Tuning a minibinder for a bacterial DUF5615 protein

The target is a bacterial DUF5615 domain-containing protein.

Target sequence: MKFLLDANVRHSVGTFLESEGYDVRFLAGTAEHGLSDSDALALATRESRILITNDKDFGQLIFRQKLPHKGVILFRLSEESRASYLGRLKSIVEMYNDRLVDHFVVVTDEHVRFR

Starting binder: SNKRAKEIYSDALQLMLELYFIFLDIFPEFLEELVEEFEAVGEAPAESDEELLSRLRKAVKSIRKRVRKKKGKFSEEDFELIEEIFDEIEEALQ

A model of the two together, with the target as the first chain:
Amino acid sequence: MKFLLDANVRHSVGTFLESEGYDVRFLAGTAEHGLSDSDALALATRESRILITNDKDFGQLIFRQKLPHKGVILFRLSEESRASYLGRLKSIVEMYNDRLVDHFVVVTDEHVRFR
Amino acid sequence: SNKRAKEIYSDALQLMLELYFIFLDIFPEFLEELVEEFEAVGEAPAESDEELLSRLRKAVKSIRKRVRKKKGKFSEEDFELIEEIFDEIEEALQ
């Protein structure tokens, strides 16, 4: 699996995925840092990457505007600590693996919801 | 098994999730609670397909009524989309 880490997601989310052997592209600190949400989604789609984000607006882009995607993981955690994000991320990658591809996935404290 | 009713439930749940995912930035906790309620009804044991579908239809009507009480909190365009999605959910449950 390949990932695109949105600029506002904790950097350690991406480095964890790299340590697990995944190909990760980071937007933060690059020429693409200022991409709009639709342009970030288009970049992820073009490169066959699952977009990891905290931005709730991606739901409208995908389900209302029908923009194509190769997967989105949206975190909605009440505790925004490094440990909270890594714990949830590790769990969903181990449990779902390739099922994360081509799905819009919302991760809360209590649920993982796919569409 | 409740294979047909379970498939209908799954289709209806996906439409409910679409509603929740479109409006994540507006009342996300409220909408998440509605999805949880629908799941609780759909995942509960049922003696027949008709029993399950009857409960799901009742749950959707109750959920829809509560969303309609928030009509003034949505733009006219947003609420039209909400009504369209609920029409699809109710049609799937027929």

Every structure and binding effect here is a computational prediction, not an experimental measurement.

1. What happens with valine in place of the binder's Gln14 and glutamate in place of Phe21? In this first helix, Gln14 hydrogen-bonds to the target's Arg115, while Phe21 rests against its Phe63, Phe104, Val106, Arg113 and Arg115. Prediction: Both replacements are tolerated, but the binder sits differently. Val14 meets the target's Lys56 and Leu74, and Glu21 keeps only Phe63. With no gain, the starting design remains the parent.

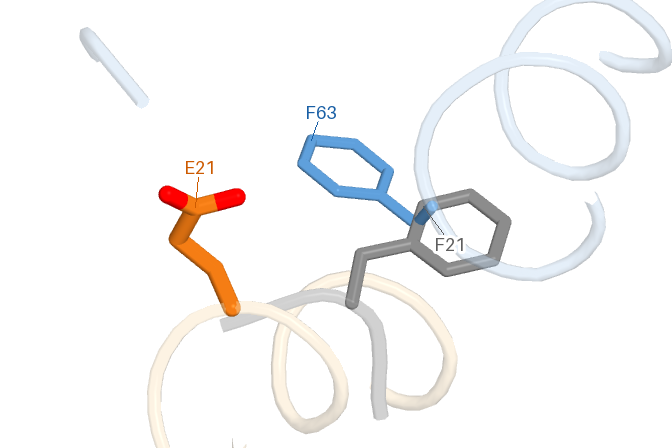
Glutamate in place of Phe21 near the target's Phe63, with the old binder laid onto the new pose (old side chain gray, new orange, target residues blue). Here and below, any dashes link polar atoms that lie close in one sampled model; only those that persist from model to model count as bonds in the text.

2. What about asparagine in place of the binder's Leu17 and aspartate in place of Glu29? Leu17 lies against the target's Arg113, and Glu29, in the second helix, grazes its Arg76. Prediction: The mutant weakens binding. Asp29 gains a salt bridge to Arg76, but Asn17 only brushes the target's Arg113 and Phe114, and some contacts with its Arg115 disappear. Lost nonpolar packing may outweigh the new charge pair.

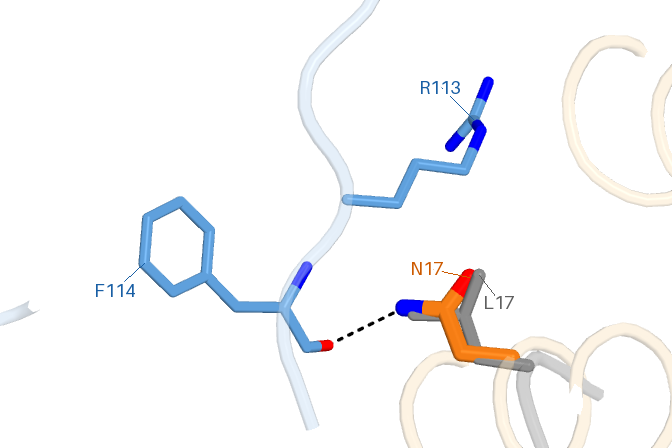
Asparagine in place of Leu17, with the target's Arg113 and Phe114.

3. How does the binder fare with alanine in place of Glu18 and arginine in place of Glu39? These form salt bridges to the target's Arg115 and Arg113 respectively, and Glu18 also touches its Phe63. Prediction: Binding is about unchanged, so the parent stays. The pose shifts, setting Ala18 against the target's Phe63 and Arg64, and Arg39 near the like charge of its Arg115. New contacts, including a salt bridge from the binder's Asp11 to the target's Lys66, may offset the losses.

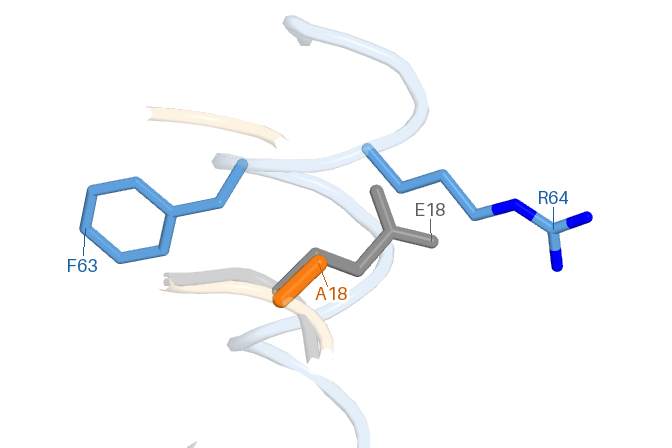
Alanine in place of Glu18 by the target's Phe63 and Arg64, with the old binder laid onto the new pose.

4. What comes of tyrosine in place of the binder's Pro28 and valine in place of Glu32? Within the second helix, Pro28 skims the target's Lys56 and Arg76, and Glu32 forms a salt bridge with that arginine. Prediction: The pair is severely damaging, and the binder cannot be placed reliably. Losing either the charge or proline's backbone constraint could be responsible.

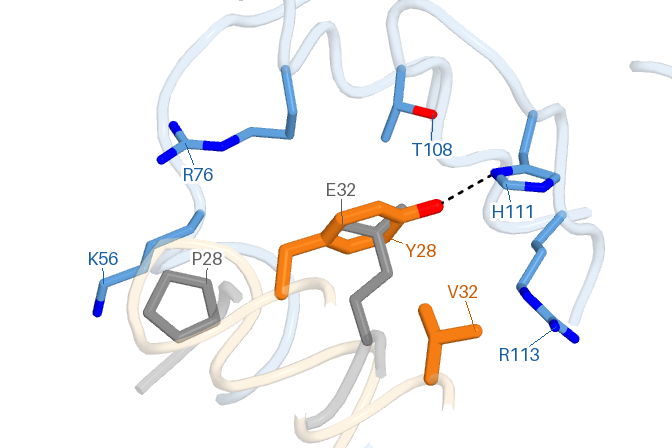
Tyrosine in place of Pro28 and valine in place of Glu32, with the target's Lys56, Arg76, Thr108, His111 and Arg113.

5. And valine in place of the binder's Phe23, with isoleucine in place of Pro28? Phe23 lightly touches the target's Gln60 and Arg64, as Pro28 does its Lys56 and Arg76. Prediction: Affinity falls sharply, with no dependable binding arrangement. Such faint contacts do not explain this, though either residue might help shape the binder itself.

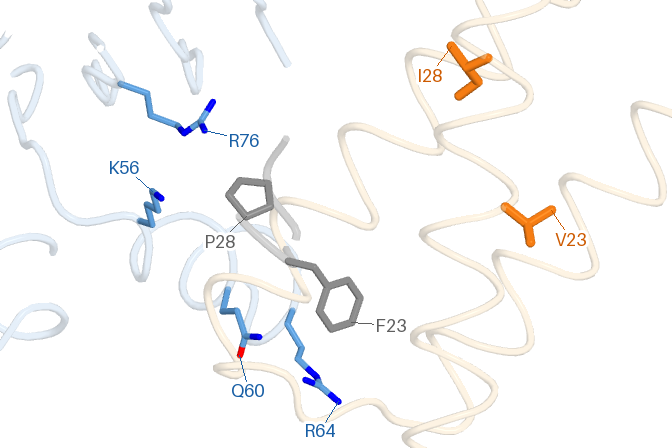
Isoleucine in place of Pro28 and valine in place of Phe23, laid onto the parent's pose by the target's Lys56, Gln60, Arg64 and Arg76.

6. What follows from tryptophan in place of the binder's Glu18 and tyrosine in place of Phe23? Glu18 contacts the target's Phe63 and Arg115, while Phe23 sits at the fringe by its Gln60 and Arg64. Prediction: Binding is greatly impaired and the pose is uncertain. Since a mutant with Ala18 was tolerated, added bulk seems a likelier cause than lost charge.

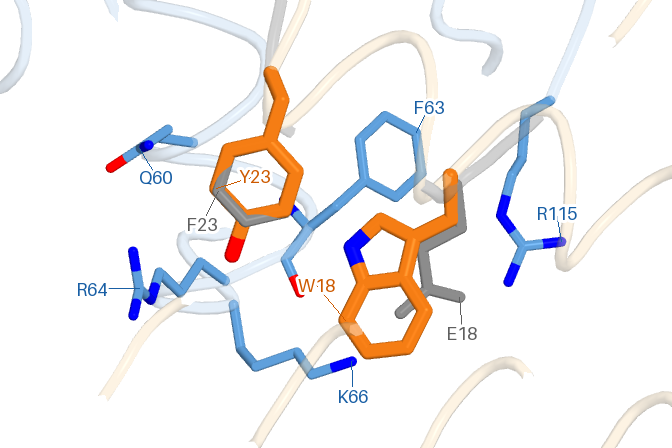
Tryptophan in place of Glu18 and tyrosine in place of Phe23, laid onto the parent's pose by the target's Gln60, Phe63, Arg64, Lys66 and Arg115.

7. How about aspartate in place of the binder's Glu18 and glycine in place of Val35? Glu18 pairs with the target's Arg115, and Val35 just reaches its Arg113. Prediction: This mutant weakens binding drastically, leaving no trustworthy pose. Aspartate keeps the charge with less reach, and glycine may loosen the second helix. Their effects cannot be separated.

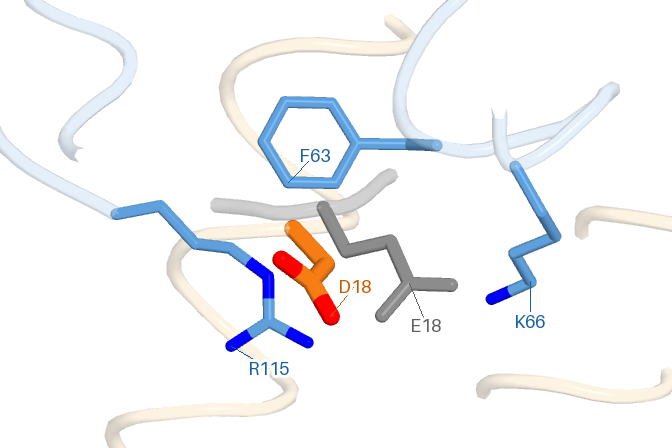
Aspartate in place of Glu18, laid onto the parent's pose by the target's Phe63, Lys66 and Arg115.

8. What is the effect of phenylalanine in place of the binder's Tyr20 and tyrosine in place of Leu81? Tyr20 hydrogen-bonds to the target's Arg76 and leans on its Arg113. Leu81, in the fourth helix, meets the target's Arg64. Prediction: Affinity is reduced, and the binder's placement is unclear. The missing hydroxyl at position 20 or the larger ring at 81 may be the cost.

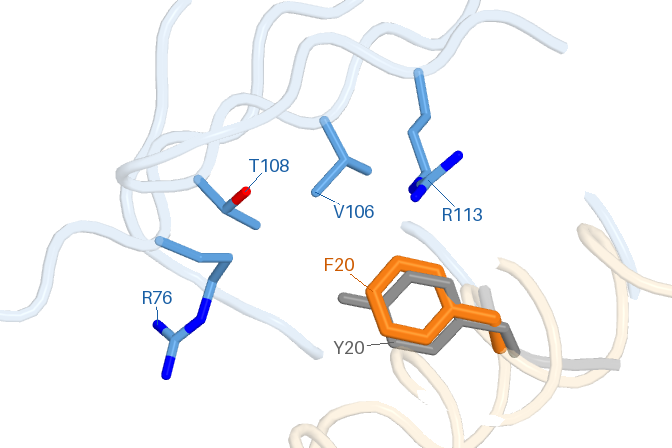
Phenylalanine in place of Tyr20, with the target's Arg76, Val106, Thr108 and Arg113.

9. What do leucine in place of the binder's Gln14 and glutamine in place of Glu18 do? Both old residues engage the target's Arg115, through hydrogen bonds and a salt bridge respectively. Prediction: The replacements are tolerated without improving on the parent, which stays. Leu14 rests against Arg115 and keeps the backbone hydrogen bond, while Gln18 hydrogen-bonds to the same arginine. Neutral contacts apparently suffice here, even though the binder's Glu32 loses its bridge to the target's Arg76.

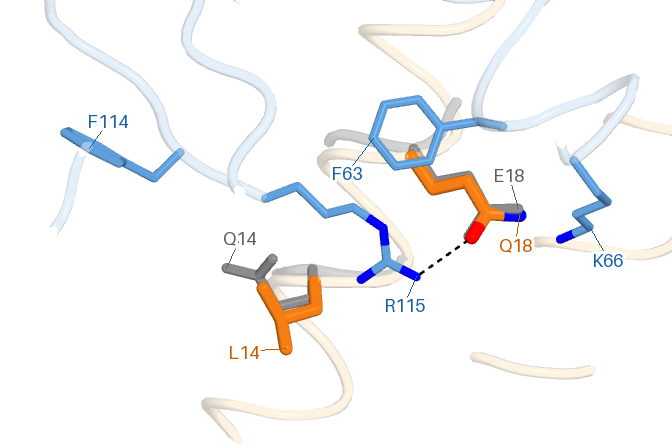
Glutamine in place of Glu18 and leucine in place of Gln14, with the target's Phe63, Lys66, Phe114 and Arg115.

10. What happens with leucine in place of the binder's Phe21 and asparagine in place of Glu36? Phe21 covers the target's patch around Phe63, Phe104 and Val106. Glu36 touches the target's His111 and lies near its similarly charged Glu110. Prediction: The mutant strengthens binding and becomes the parent. Leu21 keeps those hydrophobic contacts, Asn36 hydrogen-bonds to the target's Arg113, and the binder's Leu24 and Val35 settle against the target's Arg76 and Arg113 respectively. A better fit, relief of repulsion, or both may explain the gain.

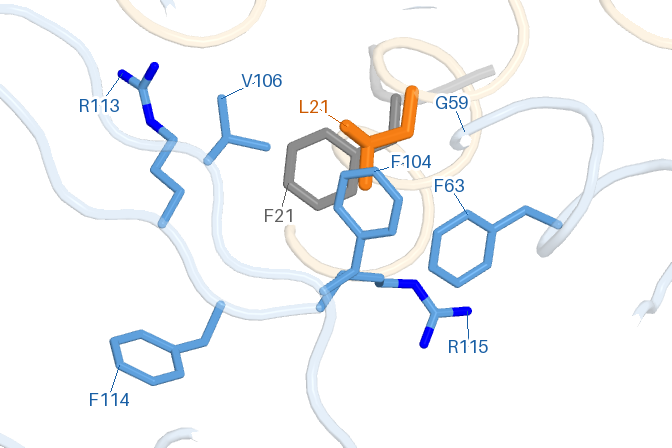
Leucine in place of Phe21, with the target's Gly59, Phe63, Phe104, Val106, Arg113, Phe114 and Arg115.

11. What about phenylalanine in place of the binder's Tyr20 and isoleucine in place of Leu21? Tyr20 hydrogen-bonds to the target's Arg76, and Leu21 occupies the hydrophobic patch. Prediction: Binding is badly impaired, and no convincing pose emerges. Both mutants with Phe20 have lost ground, hinting that the hydroxyl matters in this pose, but isoleucine's branching near the backbone could also fit poorly.

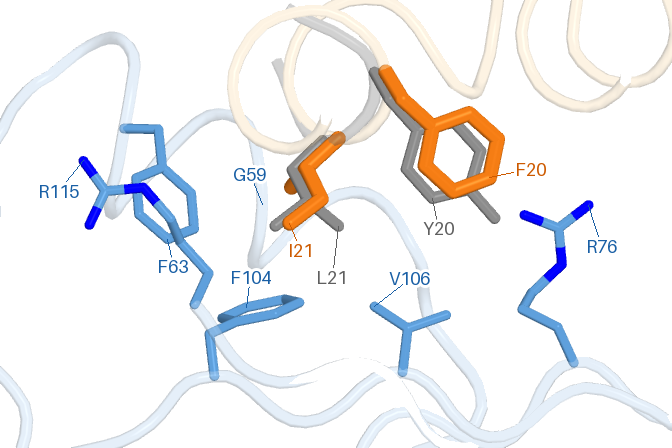
Isoleucine in place of Leu21 and phenylalanine in place of Tyr20, with the target's Gly59, Phe63, Arg76, Phe104, Val106 and Arg115.

12. How does the binder respond to alanine in place of Glu39 and glutamine in place of Leu81? Glu39 bridges to the target's Arg113, and Leu81 lies along its Arg64. Prediction: Affinity drops steeply, with the pose unresolved. An earlier mutant managed without Glu39, so the lost leucine may matter too, perhaps for the binder's own packing.

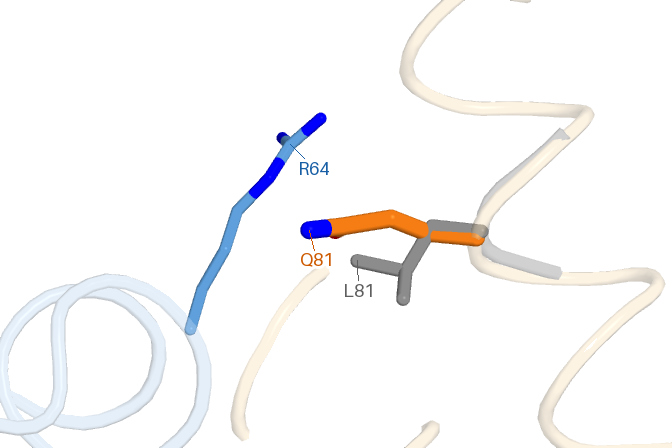
Glutamine in place of Leu81, laid onto the parent's pose by the target's Arg64.

13. What comes of aspartate in place of the binder's Gln14 and tyrosine in place of Glu39? Gln14 now hydrogen-bonds to the target's Phe114 backbone and engages its Arg115, while Glu39 pairs with its Arg113. Prediction: The combination is highly damaging and gives no reliable pose. Trading a salt bridge for a bulky ring might contribute, but this mutant cannot single out either replacement.

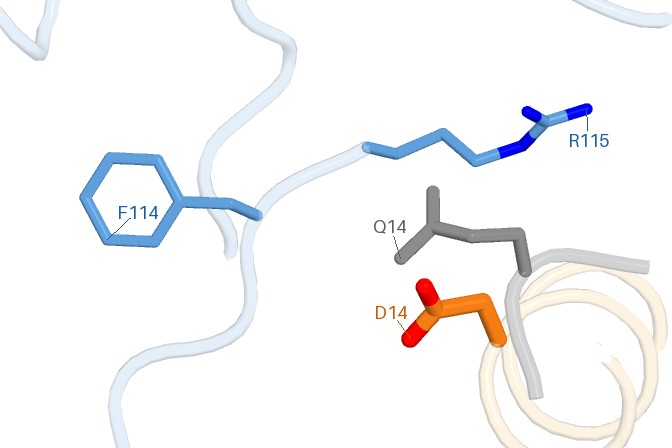
Aspartate in place of Gln14, with the target's Phe114 and Arg115.

14. And glutamate in place of both Asn36 and Leu81 on the binder? Asn36 hydrogen-bonds to the target's Arg113, and Leu81 contacts its Arg64. Prediction: Binding weakens greatly, and the binder's position is in doubt. Glu36 may restore the repulsion with the target's Glu110. Every mutant lacking Leu81 has also suffered, though always with a second replacement.

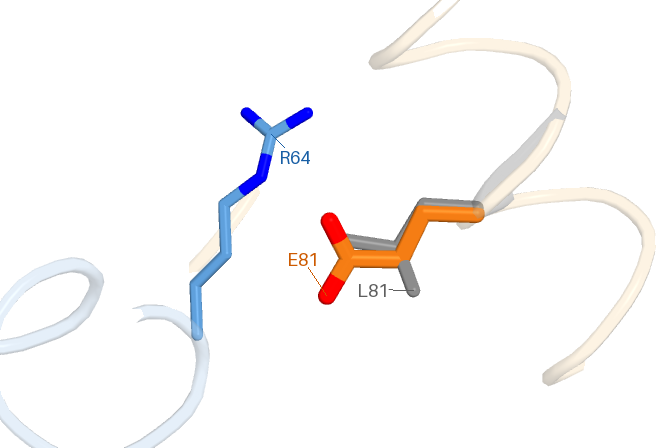
Glutamate in place of Leu81, laid onto the parent's pose by the target's Arg64.

15. What is the effect of aspartate in place of the binder's Gln14 and alanine in place of Ile22? Gln14 engages the target's Phe114 and Arg115, and Ile22 sits against its Phe63 and Arg64. Prediction: The mutant enhances affinity and takes over as the parent. In a shifted pose, Asp14 touches Phe63 and forms salt bridges with the target's Lys66 and Arg115, while Ala22's backbone hydrogen-bonds to its Lys56. The binder's Ser10 and Asp11 also reach Arg115 and Lys66 respectively, though its Tyr20 loses the bond to the target's Arg76. Asp14 fared poorly alongside Tyr39, so context matters; the smaller alanine may allow the shift.

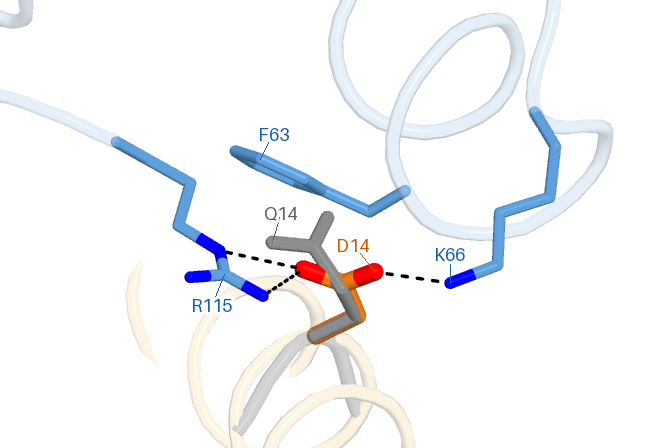
Aspartate in place of Gln14 by the target's Phe63, Lys66 and Arg115, with the old binder laid onto the new pose.

16. What follows from asparagine in place of the binder's Asp14 and proline in place of Leu15? Asp14 bridges the target's Lys66 and Arg115, and Leu15 grazes its Arg64. Prediction: Binding is impaired, so the parent stands. Asn14 still touches Arg115 but forms no salt bridges, Pro15 makes no lasting contact, and the binder's Asp11 loses Lys66. Both the lost charge and proline's tendency to disrupt a helix are plausible causes.

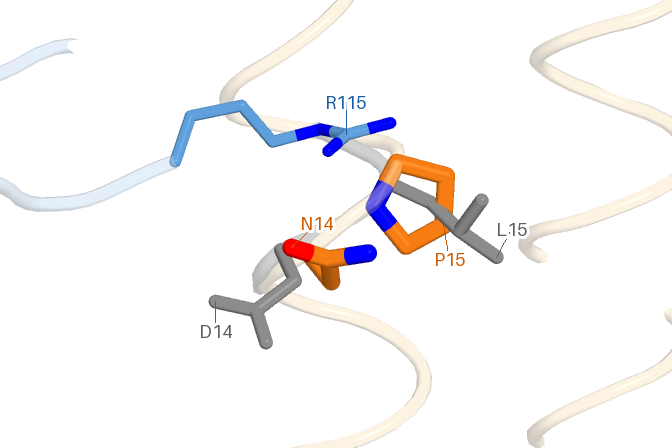
Asparagine in place of Asp14 and proline in place of Leu15 by the target's Arg115, with the old binder laid onto the new pose.

The best design is mutant 15, which carries Asp14, Leu21, Ala22 and Asn36. It is predicted to bind far more strongly than the starting binder, with a confidently modelled interface.

Final binder: SNKRAKEIYSDALDLMLELYLAFLDIFPEFLEELVNEFEAVGEAPAESDEELLSRLRKAVKSIRKRVRKKKGKFSEEDFELIEEIFDEIEEALQ

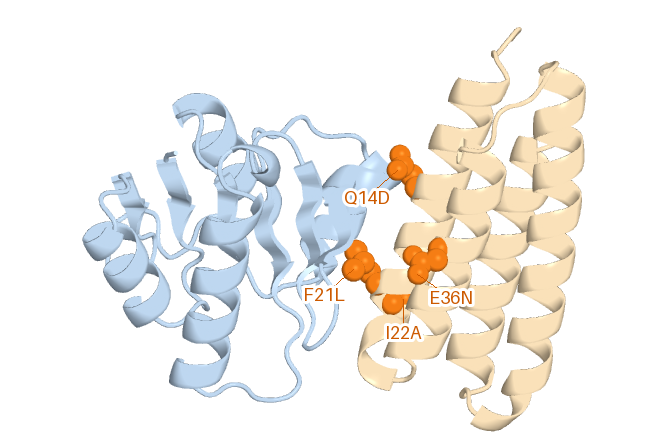
The final complex, with the target pale blue, the binder pale orange and the side chains that differ from the start as orange spheres.

For this target, the predictions favor a hydrophobic center ringed by acidic and polar side chains. The binder's Leu21 covers the target's Phe63, Leu74, Phe104 and Val106, supported by Leu17, Tyr20 and Leu24, with a small alanine at position 22. Around that center, the binder's Asp11 and Asp14 pair with the target's Lys66, and Asp14 also with its Arg115. The binder's Glu18 and Glu88 meet the target's Arg64, Asp25 meets its Arg76, and Glu32, Glu39 and a neutral Asn36 gather at its Arg113.

The predictions argue against an acid at binder position 36, a polar residue at 17, tryptophan at 18, and proline or glycine introduced within the contacting helices. They also favor keeping the binder's Tyr20, Phe23, Pro28 and Leu81. Because every replacement came with a partner, these preferences for single positions remain inferences.